The starting design is a nanobody directed at a DUF3562 domain-containing protein. Every structure and outcome here is computed, and none has been tested by experiment.

Target sequence: MPDKTPPPARTPEAIDQDFADLMASKMPTDAARDKFERLWDEANAIAAQTVHTVEGQRYISLLKRMHQTFEGRYPVDGAINGHAKRHS

Starting nanobody: EVQLVESGGGLVQPGGSLTLSCAASGFTVSSYNMAWYRQAPGKKRELVAFIFSNGVIIYMDSVKGRFTISRDNAKNSVYLQMNSLRAEDTAVYYCAATSRGTRPDSWGQGTLVTVSS

In silico complex, binder last:
């Protein structure tokens, strides 16, 4: 009978490596965001199971850093380009 | 019809406090990831605080220890308690509902918070 136990959670380092690989890739924005969201959701699910521990805080820190880095390249609603300041 | 309506913004002195409210209709806040974003003039919109449907909460470092996000499922509302306000907290604050990761499906109209002496 197949094991009904979920697979062991990936470490913050393993998820972060996949995120680094994503950020080094040249994939289209929609594909990049979809993969980011899967990594984000994975880290969130683990954080929810471990929230009261030092390990859980590592996943929280990872979530923050991934968000900041990803949104820096792919902002949700685009950067304000200073349209009212169109001197450049 | 899905709606998010922010309220509670205003003018406040540095060191002061303010509570923002986000009333949701057309969906149940407990089933979505909810967030507060803010946008200062000339800046990109940035995440402030995020509360996952499973209860995990994230605060950006700039507000951690000063702001508290919470959810009241009975009132179908999300709140942002802002304490120890600083000039750099001046922005339009937006409530957002997200079904996947951090990409909002819905935004409110925004509520302006001005922190000035």
């Amino acid at each position: 009978m197949p094991d009904k136990t979920p697979p062991p959670a990936r470490t913050p380092e393993a998820i972060d490596q996949d995120f680094a690989d994503l950020m080094a890739s040249k994939m289209p924005t929609d594909a990049a965001r979809d993969k980011f969201e899967r990594l984000w959701d994975e880290a969130n699910a683990i954080a929810a199971q471990t929230v009261h521990t030092v390990e859980g805080q590592r996943y929280i820190s990872l979530l923050k850093r991934m968000h900041q880095t990803f949104e820096g390249r792919y902002p949700v609603d685009g950067a304000i380009n200073g349209h009212a300041k169109r001197h450049s | 019809e899905v709606q998010l309506v922010e309220s509670g913004g205003g003018l406040v002195q540095p060191g002061g406090s303010l509570t923002l409210s986000c009333a949701a209709s057309g969906f149940t806040v407990s089933s979505y990831n909810m967030a507060w974003y803010r946008q200062a003039p000339g800046k990109k919109r940035e995440l402030v605080a995020f509360i996952f449907s499973n209860g995990v909460i994230i605060y950006m470092d700039s507000v951690k220890g000063r702001f508290t996000i919470s959810r009241d499922n009975a009132k179908n509302s999300v709140y942002l308690q802002m304490n120890s306000l600083r000039a750099e907290d001046t922005a339009v604050y937006y409530c957002a509902a997200t079904s996947r990761g951090t990409r909002p499906d819905s935004w409110g109209q925004g509520t302006l918070v001005t922190v000035s002496s």

Numbering runs sequentially along each chain, and all mutations are in the binder. Its CDR2 residues F52, V56 and I58 cover a helical surface that includes target W40, A48 and L63. In CDR3, R100 and R103 pair with target E37, while framework residues R45 and D61 form salt bridges with target D77 and K64, respectively. This design is the first reference, and each new design builds on the best so far.

Is I58V+R103F bad news for binding? I58 rests against target W40, L63 and K64, and R103 lies between target E37 and the like-charged R33. Predicted binding does suffer, and no reliable pose emerges. A smaller hydrophobic side chain and a lost salt bridge could each contribute.

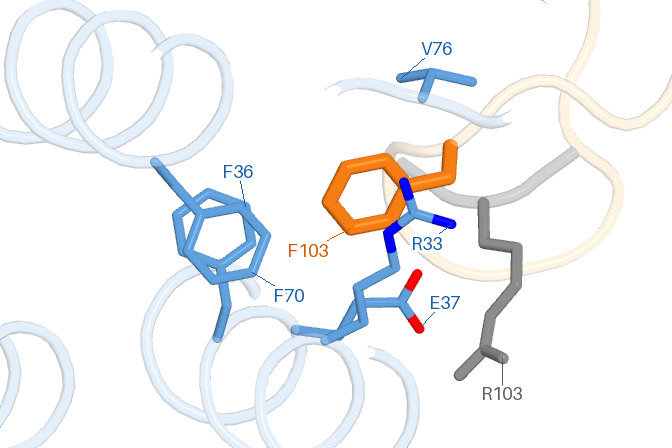
R103F is shown near target R33, F36 and E37, with the old side chain gray, the new one orange and target residues blue. Each close-up shows one of several predicted models, with close polar atoms joined by dashes; a bond that most other predictions lack is treated as absent in the text.

If we make F52I+G101L, do we lose affinity? F52 lies against target W40 and N44, while G101 grazes target E37, W40 and D41. Predicted affinity falls, and the binder's placement is uncertain. Isoleucine may cover the tryptophan less well than a ring does, or leucine may crowd the loop.

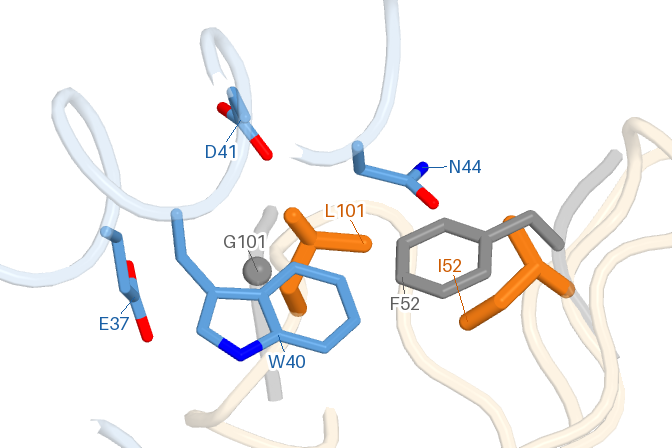
F52I and G101L appear with target E37, W40, D41 and N44.

Does I58F+T102I improve binding to the target? Both original residues touch target W40, with I58 also reaching target L63 and K64, and T102 target H67. Modelled binding gets worse. There is no dependable pose to explain why, though extra hydrophobic bulk may fit poorly here.

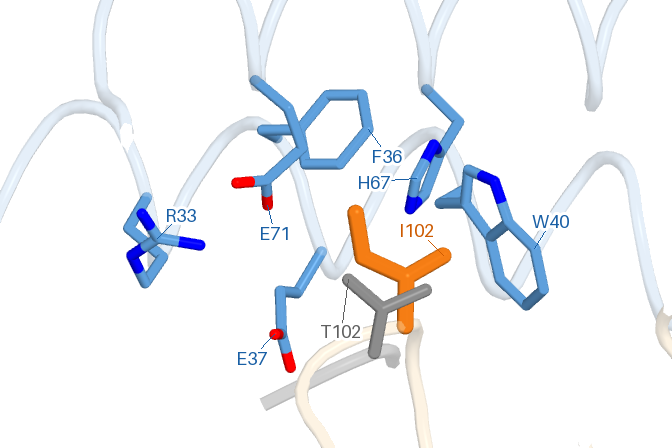
T102I is drawn among target F36, W40, H67 and E71.

Does G101E+R103L spell trouble for binding? G101 skims target E37, W40 and D41, and R103 pairs with that same E37. Predicted binding suffers badly, leaving no trustworthy pose. Adding a negative charge and removing a positive one beside two target acids probably creates repulsion.

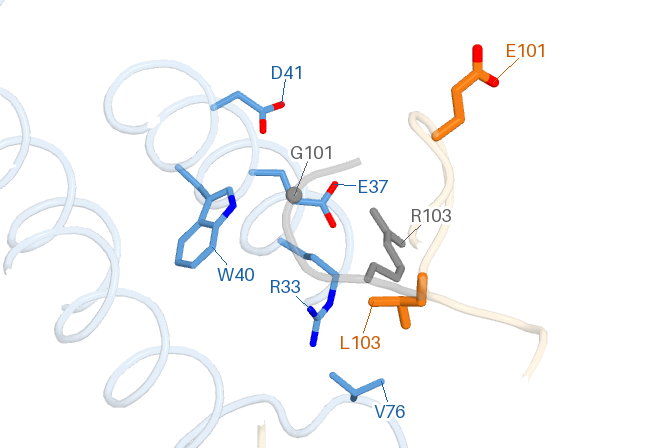
G101E+R103L is laid onto the reference pose beside target R33, E37, W40 and D41.

Do we lose affinity with S31N+N54D, where S31 in CDR1 has no lasting contact and N54 only brushes target N44 and A48? Yes, computed affinity falls, and the complex is poorly defined. Such light original contacts do not explain the loss.

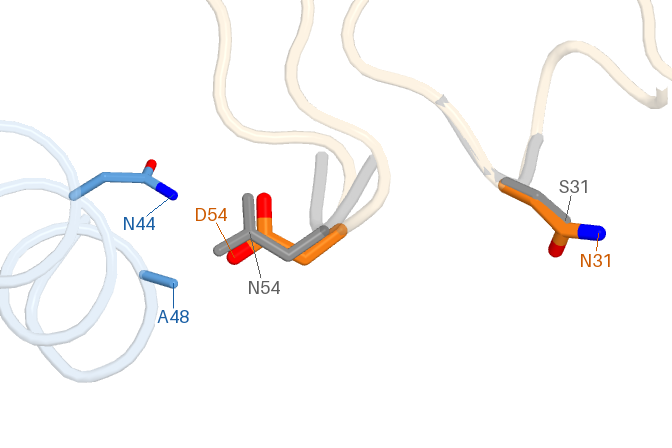
S31N+N54D is overlaid on the reference pose with target N44 and A48.

Does V56Y+R100L+T102A improve binding? V56 covers target A47 and A48, R100 pairs with target E37, and T102 meets target W40 and H67. The prediction is worse, with no settled pose. Crowding at the alanines, a missing salt bridge or reduced packing could be responsible.

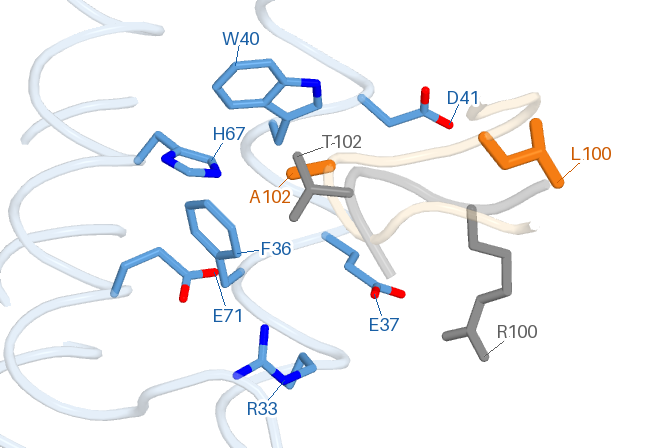
R100L and T102A are shown with target E37, W40 and H67.

Is T102P+S106Y bad news, given that T102 leans on target W40 and H67 and S106 has no regular partner? No, it is good news: predicted binding rises, and both mutations enter the reference. P102 keeps those contacts and adds target F36, while Y106 just reaches target A84. The binder shifts, taking its P104 off target V76. Proline may suit this aromatic patch and stiffen the loop, though its effect cannot be separated from the tyrosine's.

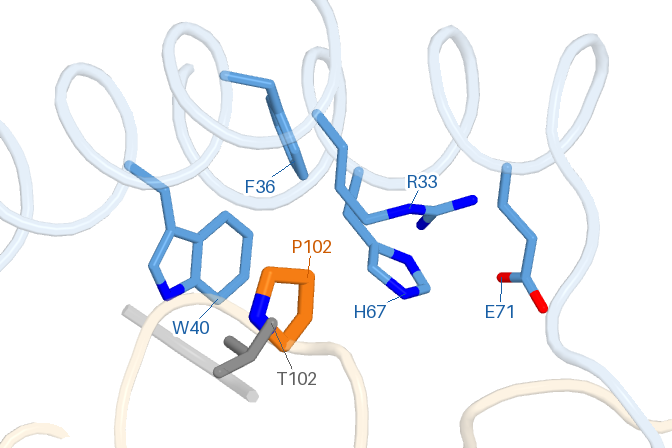
T102P appears beside target F36, W40 and H67.

If we make R100Y+R103W, does affinity drop? In the new reference, R100 forms a salt bridge with target D34, and R103 lies against target R33. Predicted affinity does drop. W103 spreads across target R33, F36, E37 and F70, but Y100 hardly reaches target E37 and D41. The added packing may fail to repay the lost charge pairing.

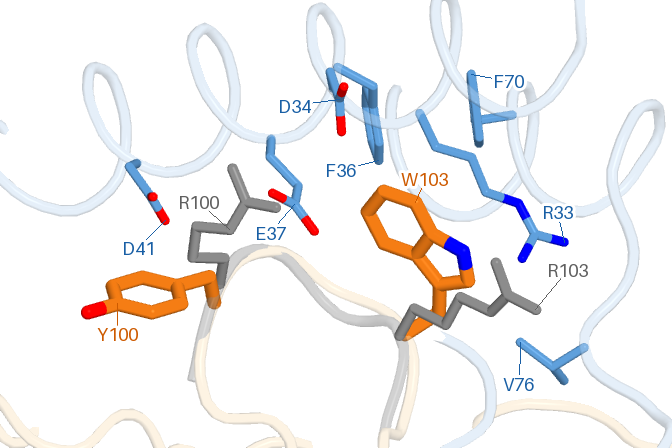
R100Y and R103W are drawn with target R33, D34, F36, E37 and F70.

Does P102R+R103I improve binding, when P102 sits on target F36, W40 and H67, and R103 beside target R33? Yes, modelled binding improves, and both mutations carry forward. R102 packs against target F36, W40, F70 and V76, forms a salt bridge with target E71 and hydrogen-bonds to the backbone of target Y74, although it too is near R33. I103 meets target V76 and A79. As the pose moves, binder R45, M60 and D61 pick up contacts with target D77, H67 and K64, respectively. Arginine plausibly fits because its long stem crosses the aromatic patch and delivers a charge beyond it, but I103 may also help.

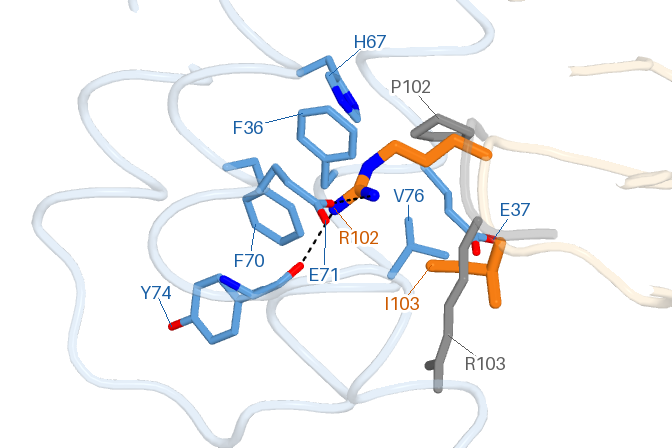
P102R and R103I are shown among target F36, F70, E71, Y74 and V76.

Is S31N+T98V+I103T harmful to binding? Neither S31 nor T98 holds a steady contact, while I103 rests on target V76 and A79. Predicted binding rises, and all three mutations join the reference. N31 and V98 stay off the interface, and T103 only grazes target V76. The backbone of binder G101 gains a hydrogen bond to target W40, while binder D61 stops packing against target K64. A subtle reshaping of CDR3 is possible, but the contacts single out no cause.

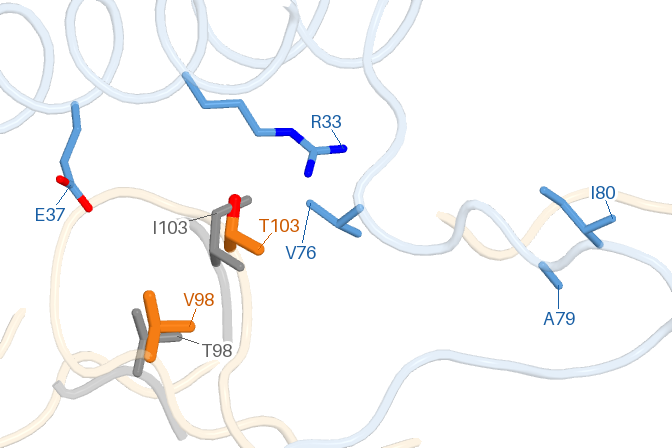
I103T and T98V appear with target V76, A79 and I80.

Would R102S+Y106S cost us affinity? R102 now packs against target F36, W40 and E71, pairs with that glutamate, and hydrogen-bonds to target H67 and the Y74 backbone. Y106 brushes target H87. Computed affinity falls sharply. S102 retains only target W40, and S106 has no stable partner. The binder shifts, and its R45, R100 and G101 lose interactions with target D77, E37 and W40. Serine is probably too short to replace the arginine's network.

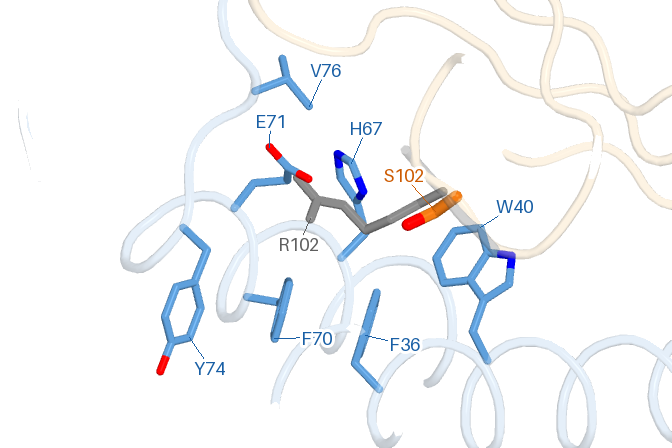
R102S is drawn with target F36, W40, H67, E71 and Y74.

Does F52Y+N54G help binding? F52 nestles against target W40, N44 and L63, while N54 hydrogen-bonds to target N44 and touches target A48. Binding is predicted to be far worse, with no reliable placement. The added hydroxyl may be hard to bury, and glycine gives up the side-chain hydrogen bond.

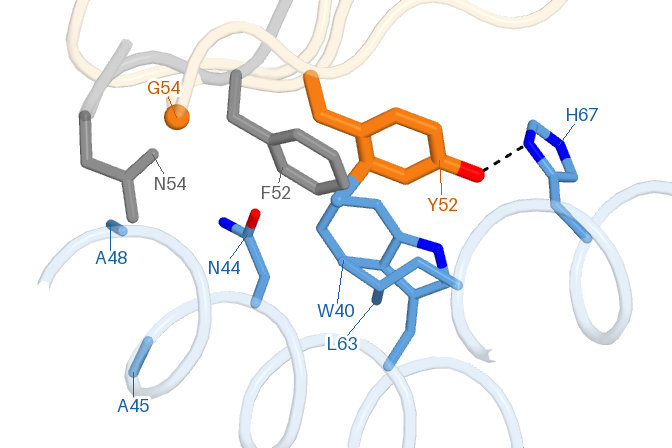
F52Y and N54G are shown beside target W40, N44, A48 and L63.

Is F52Y+D105K bad news, with F52 on target W40, N44 and L63, and D105 just within reach of target R86? Yes, modelled binding suffers greatly, and the pose is again uncertain. The repeated tyrosine is a suspect, but it is never tried alone, and lysine could be repelled by the target arginine.

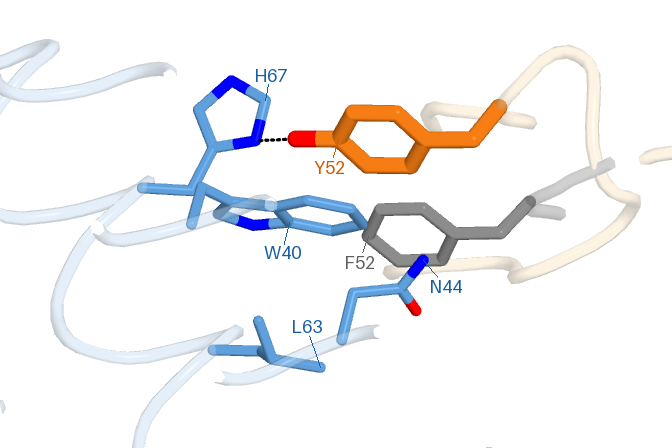
F52Y appears among target W40, N44, L63 and H67.

If we make F52S+G101Y+P104Q, do we lose affinity? F52 covers target W40, N44 and L63, the G101 backbone bonds to target W40, and P104 lies on target V76. Predicted affinity falls steeply. S52 and Q104 hydrogen-bond to target N44 and H83, respectively, while Y101 finds no lasting contact. In the altered pose, binder Y37 bonds to target E71, but binder R45, M60 and R100 lose interactions. The new polar contacts seem a poor trade for hydrophobic packing.

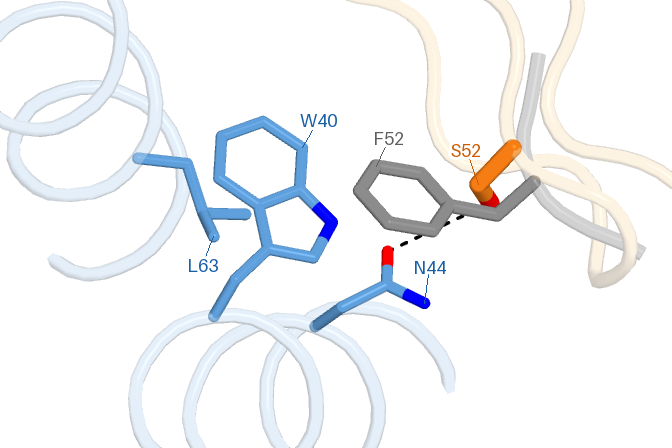
F52S is drawn with target W40, N44 and L63.

Does F52L+Y106S strengthen binding, where F52 meets target W40, N44 and L63, and Y106 lightly touches target H87? No, the computed result is far worse, and no convincing pose forms. Leucine keeps the hydrophobic character, so the flat ring itself may matter, although Y106S also features in another large loss.

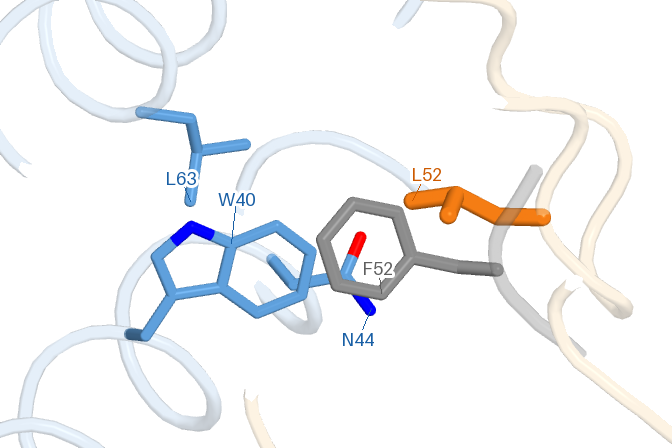
F52L is shown next to target W40, N44 and L63.

Does N54M+R102V hurt binding? N54 engages target N44 and A48, while R102 stretches from target F36 and W40 to H67, E71 and Y74. Predicted binding suffers heavily. M54 keeps target A48 but loses the hydrogen bond, and V102 packs against target F36, W40 and H67 without a salt bridge. The pose changes: binder V102 and T103 hydrogen-bond to target E37 and binder W107 meets target G82, while binder R45, M60 and R100 lose interactions. Hydrophobic side chains apparently cannot stand in for the polar links removed here.

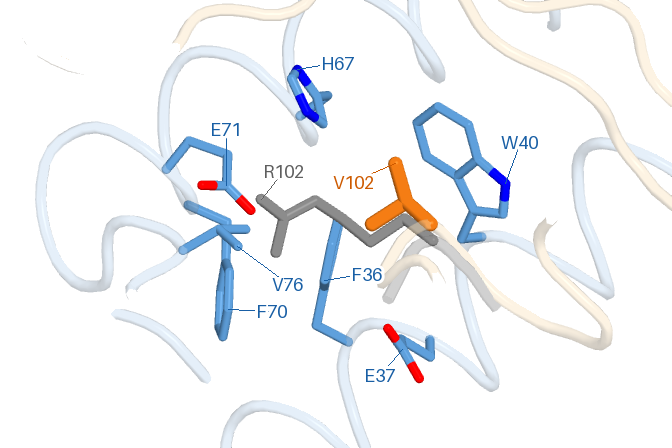
R102V appears with target F36, E37, W40, H67 and E71.

Do we give up affinity with I58Y+R102F? I58 fits against target W40, L63 and K64, and R102 combines packing on target F36 and W40 with bonds to target H67, E71 and Y74. Expected affinity drops a long way, and the binder cannot be placed with confidence. Phenylalanine cannot make the arginine's polar bonds, and tyrosine may be too large for position 58.

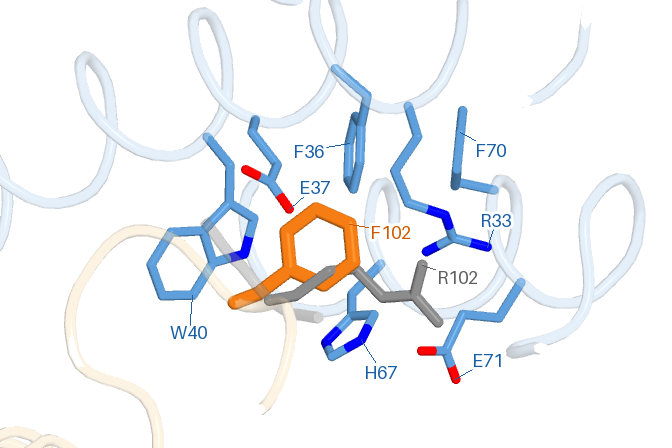
R102F is drawn among target F36, W40, H67, F70 and E71.

The best design overall carries S31N+T98V+T102R+R103T+S106Y. Its predicted binding is far better than that of the starting nanobody, and its interface is modelled with confidence.

Final sequence: EVQLVESGGGLVQPGGSLTLSCAASGFTVSNYNMAWYRQAPGKKRELVAFIFSNGVIIYMDSVKGRFTISRDNAKNSVYLQMNSLRAEDTAVYYCAAVSRGRTPDYWGQGTLVTVSS

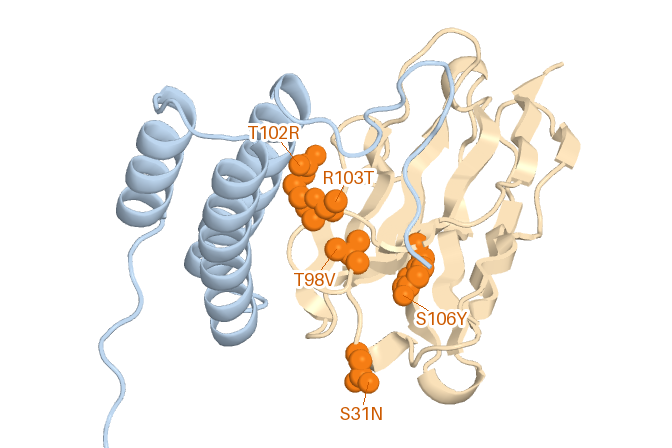
The whole final complex has the target in pale blue and the binder in pale orange, with side chains that differ from the start as orange spheres.

What does this target want from a binder? The predictions favor a close hydrophobic cover over target W40 and the nearby helical surface, supplied by binder F50, F52, V56 and I58, with binder N54 bonding to target N44. At position 102 they favor arginine, which can both lie along target F36 and W40 and reach target E71. Beside it, R100 pairs with target E37 and G101 offers its backbone to target W40. Binder L47 and M60 cover target H67, binder Y37, P104 and W107 surround target V76, and the framework salt bridges to target D77 and K64 complete the interface.

The predictions disfavor designs that replace F52 or I58, even with similar residues, put a large or acidic side chain at 101, or give up N54, R100 or R102. Position 103 can do without its positive charge, at least when 102 has one. Because the mutations always come in groups, each of these preferences remains an inference.